An aspartate stood out on the helical face of the target, the phosphocarrier protein HPr from a Planctomycetota bacterium: several residues of the starting nanobody converged on it. All structures and binding effects here are model predictions, not experimental findings.

Target sequence: MELRRTVHVVNEQGLHARPCHAVVAMALEYLAELSVCHGEYQVNGKSILSLMTLNAPQGTELLLVASGADAAQLLDVLEDLFRAGFAIGES

Starting nanobody: QVQLVESGGGLVQPGGSLRLSCAASGIDFSSSYPGWYRQAPGKQRELVARSLISGSTSYADSVKGRFTISRDNDKSTVYLQMNSLKPEDTAVYYCNILALLGSDYSILSSWGQGTQVTVSS

Co-folded model of the target and the binder:
């Protein structure tokens, strides 16, 4: 039921407002519920304000937890986004 | 403005193959996540496949091993190769493209008109 995926914050400025917006905007395109965990601290992955409370700098390991019909696909796209360091729009 | 033009649907016998195409204009295709959804009559629309920016692909379990998504960034086109088709694959197939806009990191979600795929003997 619940799926899990480890991701790393690789961009230099960390999980600041713009990456948080990207995570939420992408997650809202999926039906699955999303939580983002740093250790025991867990936040709603579809809330920009909640994600910003993680204050995750570069190098932070986060656990993505998703449940729902498209949970696996949501985790795939988010892992891709994190791996790219949120460097979207460059060709 | 974004325009998506789907093609390649049709009627095929079980075990047959079809290749869907979706040509996009008005977006930066190389920095987008093109994909395919399908909706059978009386069913909810479901995500079938999505092409990721890294070059990786994501599939629904029901189509793994039979369907292959691919993209040609030079032609701004995403394809879905459908092999070993089954009657349960009968649906309207929709192209969907998710584009992350670099200016404010918002998502532009665009949809095609749909193309019918019918698998029947």
């Amino acid at each position: 039921m619940e799926l899990r995926r480890t991701v790393h914050v690789v961009n230099e400025q960390g999980l600041h407002a713009r990456p948080c917006h990207a995570v939420v905007a992408m997650a809202l395109e999926y039906l699955a519920e999303l939580s983002v965990c740093h250790g025991e601290y867990q936040v709603n992955g579809k809330s920009i304000l909640s994600l910003m409370t993680l204050n995750a700098p570069q190098g932070t390991e986060l656990l993505l937890v998703a449940s729902g019909a498209d949970a696996a696909q949501l985790l795939d796209v988010l892992e891709d986004l994190f791996r790219a360091g949120f460097a979207i729009g460059e060709s | 403005q974004v325009q998506l033009v789907e093609s390649g649907g049709g009627l095929v016998q079980p075990g047959g193959s079809l290749r869907l195409s979706c040509a996009a204009s008005g977006i930066d295709f190389s920095s987008s996540y093109p994909g395919w959804y399908r909706q059978a009559p009386g069913k909810q629309r479901e995500l079938v496949a999505r092409s990721l920016i890294s070059g990786s692909t994501s599939y629904a379990d029901s189509v793994k091993g039979r369907f292959t998504i691919s993209r040609d960034n030079d032609k701004s086109t995403v394809y879905l190769q459908m092999n070993s088709l089954k009657p349960e694959d009968t649906a309207v197939y929709y192209c969907n493209i998710l584009a992350l806009l670099g200016s404010d990191y918002s998502i532009l979600s665009s949809w095609g008109q749909g193309t019918q795929v019918t698998v029947s003997s």

Numbering runs sequentially along each chain rather than following an antibody scheme, and every mutation was in the binder.

That aspartate was target Asp80, approached by binder Tyr33 from CDR1 and Leu52, Ile53 and Ser54 from CDR2. Nearby on the target lay nonpolar Val77 and Met26 and polar Gln73 and Asp76. The binder's CDR3 covered the target helix running from Arg18 to Glu29.

## Trial 1: CDR1 and CDR3

What happened with Tyr33 to Asn, Gly102 to Phe and Ser106 to Val was that predicted binding fell sharply. Tyr33 had rested against target Met26, Val77 and Asp80 and hydrogen-bonded to Asp80, while the other two positions only grazed the target. The variant could not be placed reliably. Losing the aromatic ring was a plausible cause, though no mutation was isolated.

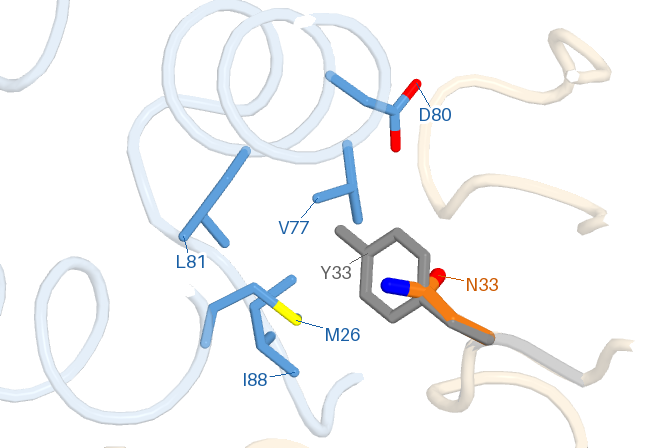
Tyr33 to Asn, overlaid on the earlier pose near target Met26, Val77 and Asp80, with the old side chain gray, the new one orange and target residues blue. The close-ups each come from a single predicted structure, whose polar contacts are dashed; some don't hold up in repeat predictions, and the text doesn't count them.

## Trial 2: all three CDRs

Following Ser30 to Val, Ser58 to Tyr and Tyr105 to Glu, the binder was predicted to bind far more weakly. Ser30 had been peripheral, but Ser58 had hydrogen-bonded to target Asp76, and Tyr105 had lain against target Arg18 and Ala22. No trustworthy pose emerged. Crowding at position 58 or the missing ring at 105 might have been responsible.

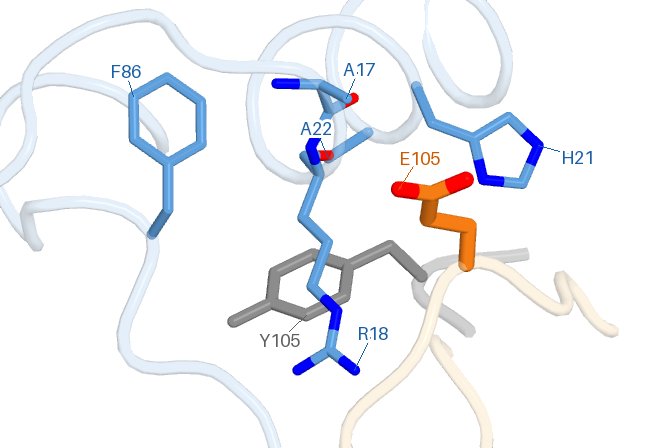
Tyr105 to Glu, overlaid on the earlier pose near target Arg18, His21 and Ala22.

## Trial 3: position 52

Entry note: the Leu52 to Lys variant was predicted to bind much less tightly than the best design so far. Leucine had nestled against target Asp76, Val77 and Asp80; with lysine, the binding geometry was uncertain. A positive charge might seem suited to the flanking aspartates, but the valine between them probably called for a nonpolar partner.

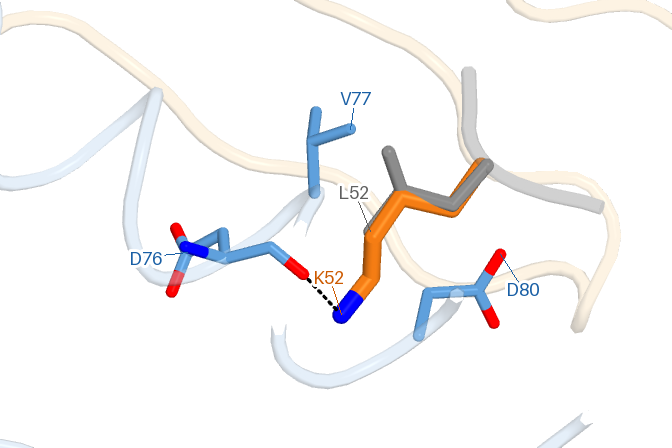
Leu52 to Lys beside target Asp76, Val77 and Asp80.

## Trial 4: CDR2 and CDR3

Quick pass on Ile53 to Trp, Ser54 to Ala and Leu98 to Arg: together they seemed to hurt predicted binding badly. Ile53 and Ser54 had held target Asp80 through backbone hydrogen bonds, reinforced by the serine hydroxyl, and Leu98 had leaned on target Glu29. Alanine removed that hydroxyl and the other substitutions added bulk, but without a dependable pose the cause stayed open.

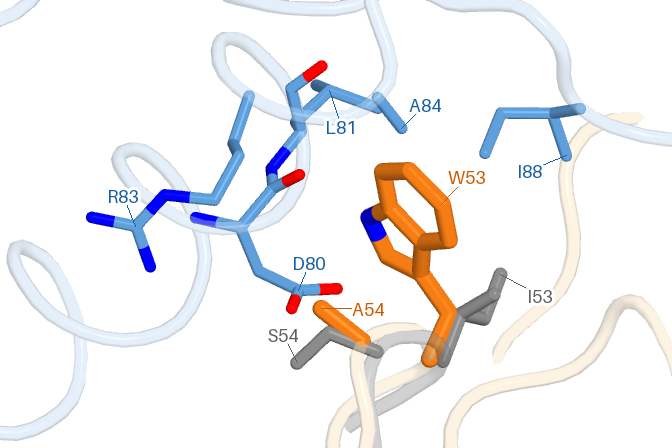
Ile53 to Trp and Ser54 to Ala, overlaid on the earlier pose near target Asp80, Arg83 and Ile88.

## Trial 5: position 53

When Ile53 to Pro was made, predicted binding dropped steeply. Isoleucine had touched target Ile88 and made a backbone hydrogen bond to target Asp80. Proline lacks an amide hydrogen and restricts the backbone, so it may have distorted this turn of CDR2. The model found no convincing placement.

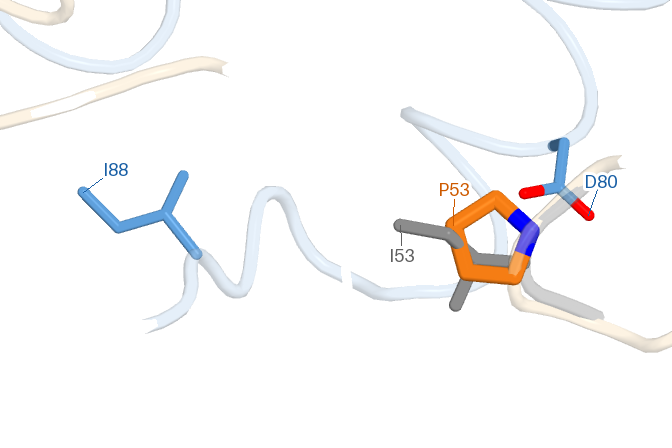
Ile53 to Pro beside target Asp80 and Ile88.

## Trial 6: position 58

For predicted binding, Ser58 to Asn was very harmful. Asparagine kept the hydrogen bond to target Asp76, but its close packing moved from Asp76 to target Gln73. In CDR3, Asp104 lost its backbone bond to target His21, and Ile107 lost contact with target Glu29. The larger side chain may have nudged the whole binder out of register.

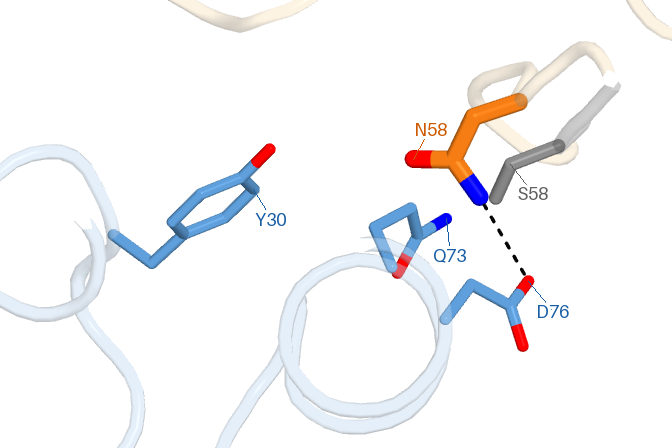
Ser58 to Asn near target Tyr30, Gln73 and Asp76.

## Trial 7: position 104

With Asp104 to His, predicted binding stayed about where it was. Aspartate had made a backbone hydrogen bond to target His21, whereas histidine found no lasting partner. Binder Tyr105 also lost its backbone bond to His21 and its contact with target Ala22. These interactions were apparently dispensable, and the starting design remained the best design so far.

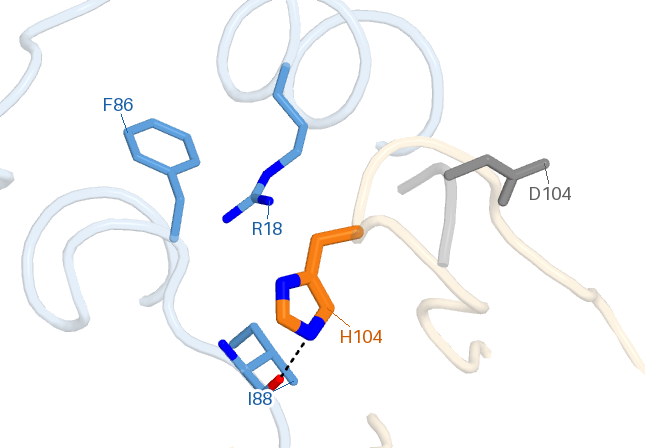
Asp104 to His, with the old binder overlaid on the new pose, near target Arg18, Phe86 and Ile88.

## Trial 8: position 102

Gly102 to Glu was beneficial for predicted binding. Glycine had only brushed target Ile88, and glutamate brushed both Ile88 and target Arg18. Elsewhere, Tyr33 lost its hydrogen bond to target Asp80, and Tyr105 its backbone bond to target His21. Attraction between the new carboxylate and Arg18 may have helped, although such light contact did not establish it. This variant became the best design so far.

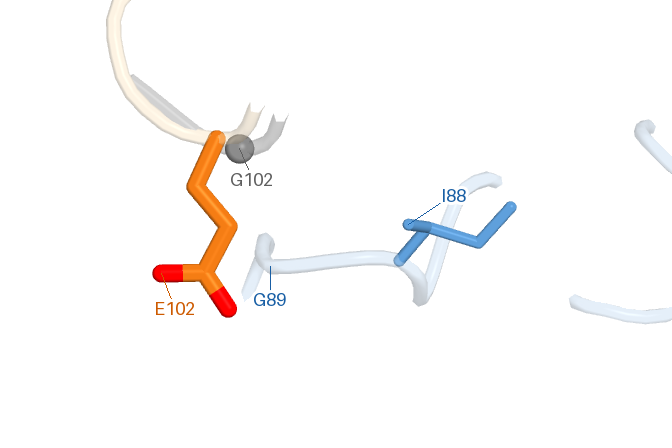
Gly102 to Glu near target Ile88 and Gly89.

## Trial 9: position 52

Entry note: the Leu52 to Phe variant was predicted to bind far less tightly than the best design so far. It swapped the leucine lying over target Asp76, Val77 and Asp80 for a larger nonpolar side chain. No reliable pose resulted, so the contacts could not say why the ring fared poorly in this background.

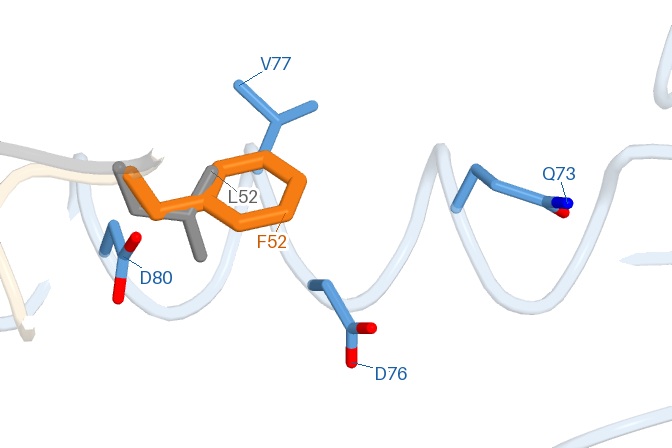
Leu52 to Phe near target Gln73, Asp76, Val77 and Asp80.

## Trial 10: CDR1 and CDR3

Quick pass on Tyr33 to Arg, Glu102 back to Gly and Tyr105 to Phe: the set seemed to hurt predicted binding greatly. Arg33 formed a salt bridge with target Asp80 but gave up the tyrosine's contacts with target Met26 and Val77. Phe105 stayed against target Arg18 and His21, traded Ala22 for Ile88 and made a backbone bond to His21. The new polar contacts apparently could not offset the uncovered nonpolar patch, the loss of Glu102, or both.

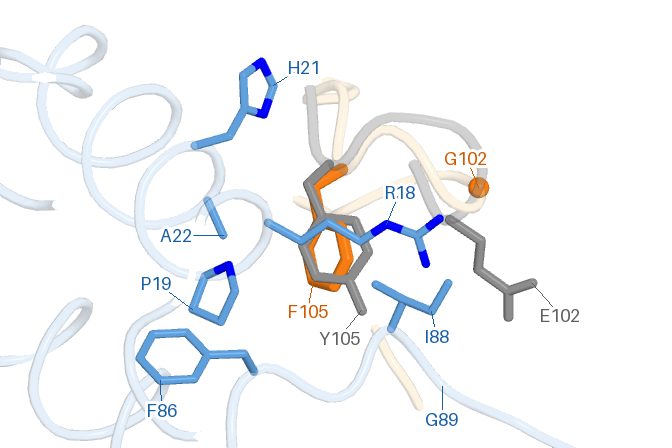
Tyr105 to Phe and Glu102 to Gly near target Arg18, His21, Ala22 and Ile88.

## Trial 11: CDR2 and CDR3

When Leu52 to Phe, Ser56 to Asn and Ser106 to Gly were made together, predicted binding went up. Phe52 covered target Asp76, Val77 and Asp80, as leucine had. Asn56 reached Asp80 with a hydrogen bond where serine had made no stable contact, while Gly106, like its predecessor, only skimmed target His21 and Ala25. Binder Ile53 and Ser54 lost their backbone bonds to Asp80, and framework Leu47 gained one to target Gln73.

Since Phe52 alone had fared badly, one or both companions presumably made it workable, perhaps Asn56 by offering a different hold on Asp80. All three were carried forward.

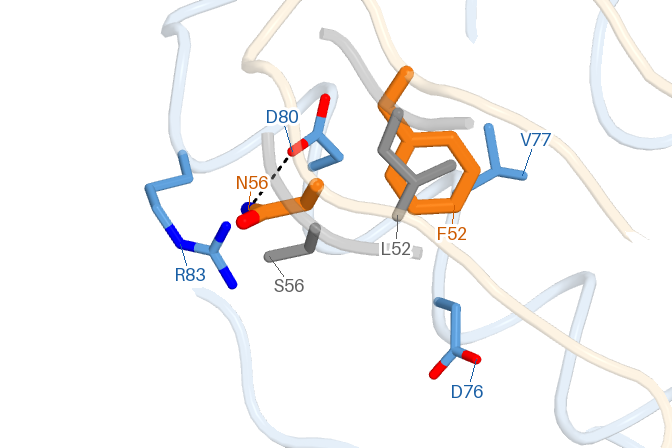
Leu52 to Phe and Ser56 to Asn near target Asp76, Val77, Asp80 and Arg83.

## Trial 12: position 54

For predicted binding, Ser54 to Tyr was severely harmful. The serine had still been hydrogen-bonded to target Asp80, and its replacement left the pose unresolved. Tyrosine also carries a hydroxyl, but at the far end of a ring, probably too distant from the backbone to make the same bond.

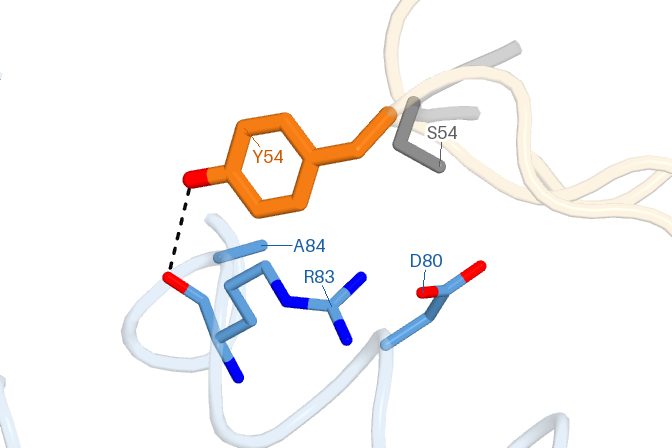
Ser54 to Tyr near target Asp80, Arg83 and Ala84.

## Trial 13: position 98

What happened with Leu98 to Gly was that predicted binding plunged. Leucine had rested against target Glu29, and the glycine variant had no well-defined placement. Removing the side chain may have left a gap at the interface and loosened the base of CDR3.

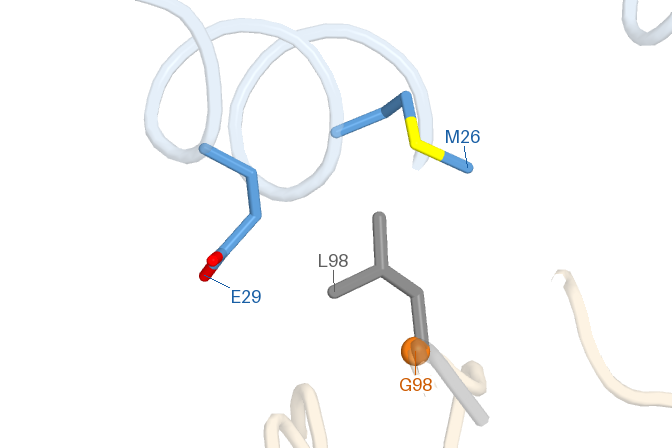
Leu98 to Gly, overlaid on the earlier pose near target Met26 and Glu29.

## Trial 14: position 109

Following Ser109 to Gln, the binder was predicted to bind much more weakly. Both residues hydrogen-bonded to target Glu29, but other bonds were reshuffled. Binder Tyr33 and Tyr59 regained bonds to target Asp80 and Gln73, respectively, while Leu47 lost its bond to Gln73, Asn56 to Asp80 and Ser103 to target Arg18. The longer side chain may have kept its partner at the expense of the fit elsewhere.

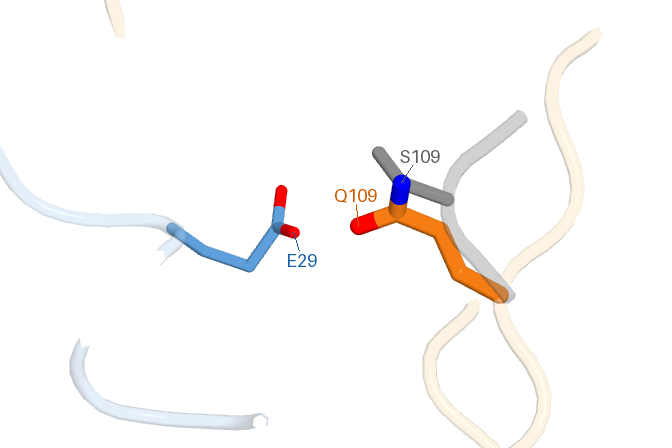
Ser109 to Gln beside target Glu29.

## Trial 15: CDR2

Entry note: the variant with Arg50 to Tyr, Ser54 to Asp and Tyr59 to Trp was predicted to bind far less tightly than the best design so far. Arg50 had hydrogen-bonded to target Tyr30 and Ser54 to target Asp80, while Tyr59 had grazed target Gln73. No credible pose was obtained. Repulsion between Asp54 and Asp80 was one possible cause, inseparable here from the other changes.

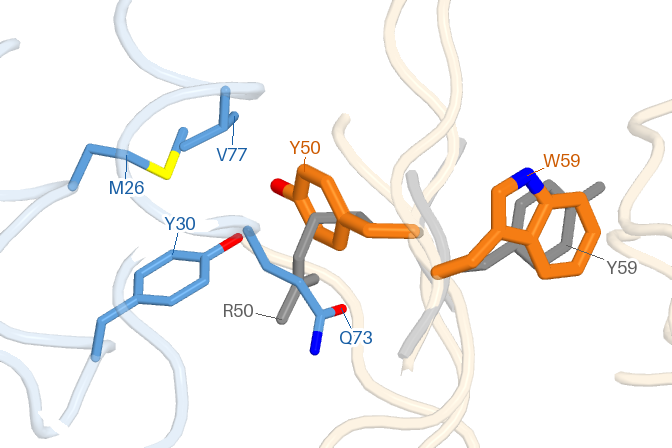
Arg50 to Tyr and Tyr59 to Trp, overlaid on the earlier pose near target Met26, Tyr30, Gln73 and Val77.

## Trial 16: position 99

Quick pass on Ala99 to Lys: it seemed to help predicted binding. Neither residue made steady contact with the target. Around it, binder Leu100 gained contact with target Met26, and Tyr105 shifted from target Ala22 to His21, while Ser103 and Asp104 lost backbone bonds to target Arg18 and His21. The benefit was probably indirect, through a resettling of CDR3. Lys99 joined the best design so far.

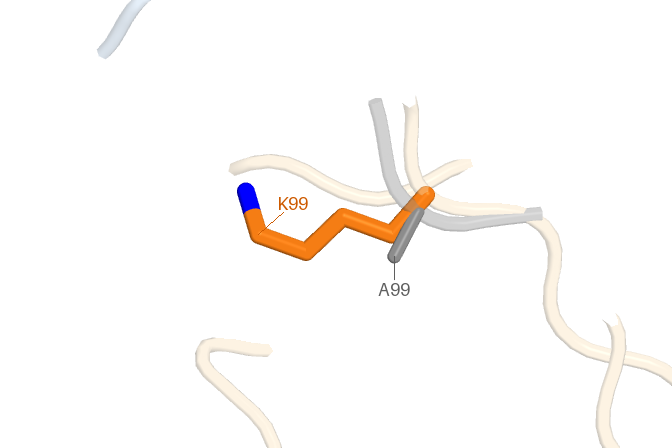
Ala99 to Lys, with no target residue close enough to be drawn.

## Trial 17: position 52

When Phe52 to Thr was made, predicted binding fell a long way. Threonine still touched target Asp76 and Val77 and hydrogen-bonded to target Asp80, but the binder shifted. Despite some new contacts, Asn56 lost its bond to Asp80, Leu47 lost its bond to target Gln73, and Ser58 moved from Asp76 toward Gln73. A small polar side chain seemed a poor substitute for broad nonpolar cover.

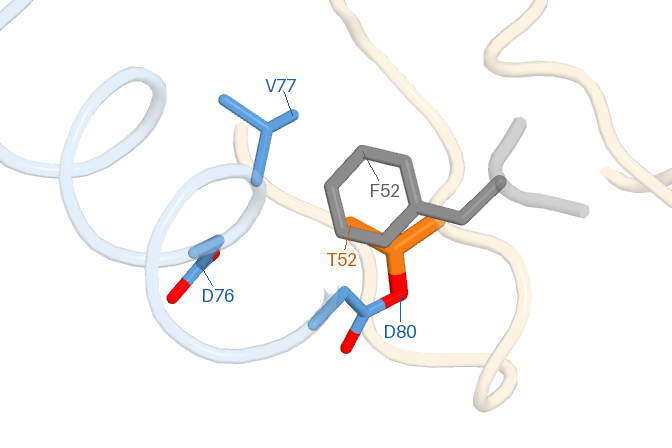
Phe52 to Thr beside target Asp76, Val77 and Asp80.

## Trial 18: CDR2 and CDR3

For predicted binding, the combination of Phe52 to Met, Tyr105 to Gln and Ser109 to Tyr was very harmful. Met52 preserved the contacts with target Asp76, Val77 and Asp80. However, Gln105 let go of target Arg18 and His21, and Tyr109 lay against target Glu29 without the serine's hydrogen bond. Binder Tyr33 re-engaged Asp80, but the Asn56 and Leu47 bonds disappeared. The CDR3 losses were plausible contributors, though none was isolated.

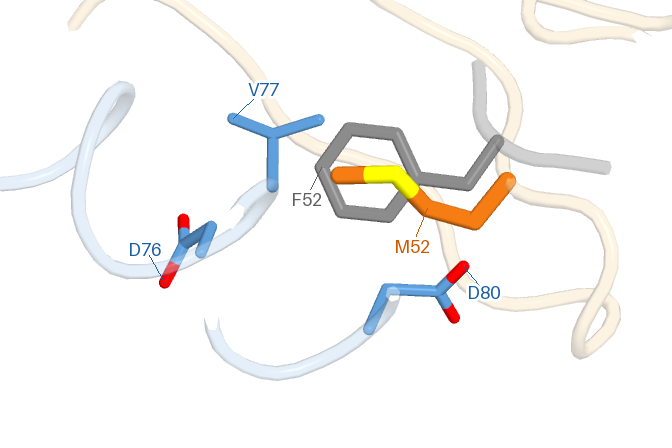
Phe52 to Met beside target Asp76, Val77 and Asp80.

## The best design overall

The best design came from trial 16 and carried Leu52 to Phe, Ser56 to Asn, Ala99 to Lys, Gly102 to Glu and Ser106 to Gly. It was predicted to bind far better than the starting nanobody, with a confidently modelled interface in which Glu102 formed a salt bridge with target Arg18.

Final sequence: QVQLVESGGGLVQPGGSLRLSCAASGIDFSSSYPGWYRQAPGKQRELVARSFISGNTSYADSVKGRFTISRDNDKSTVYLQMNSLKPEDTAVYYCNILKLLESDYGILSSWGQGTQVTVSS

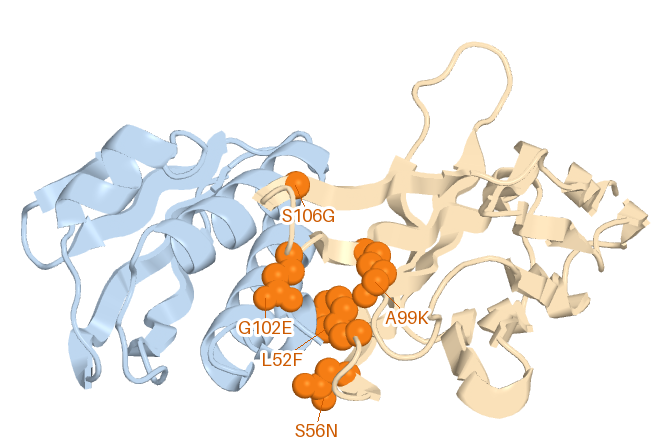
The final complex, with the target pale blue, the binder pale orange and side chains that differ from the start shown as orange spheres.

## What the predictions favored

The predictions favored nonpolar cover over target Met26 and Val77, surrounded by well-spaced polar contacts. Binder Tyr33 spanned both residues, Leu100 and Ile107 met Met26, and Phe52 lay over Val77, although phenylalanine was favored only alongside Asn56 and Gly106.

The target's acidic residues were best met by short, neutral hydrogen-bond donors: binder Ser54 and Asn56 for Asp80, Ser58 for Asp76 and Ser109 for Glu29, with Leu98 alongside. In CDR3, the preferred design had an acid at 102 for target Arg18, an aromatic ring at 105 against target Arg18 and His21, and lysine at 99 away from the interface.

The predictions argued against lysine or threonine at binder position 52, proline at 53, glycine at 98 and longer replacements for the serines at 54, 58 and 109. Keeping a hydrogen bond or adding a salt bridge was not enough when the surrounding fit suffered.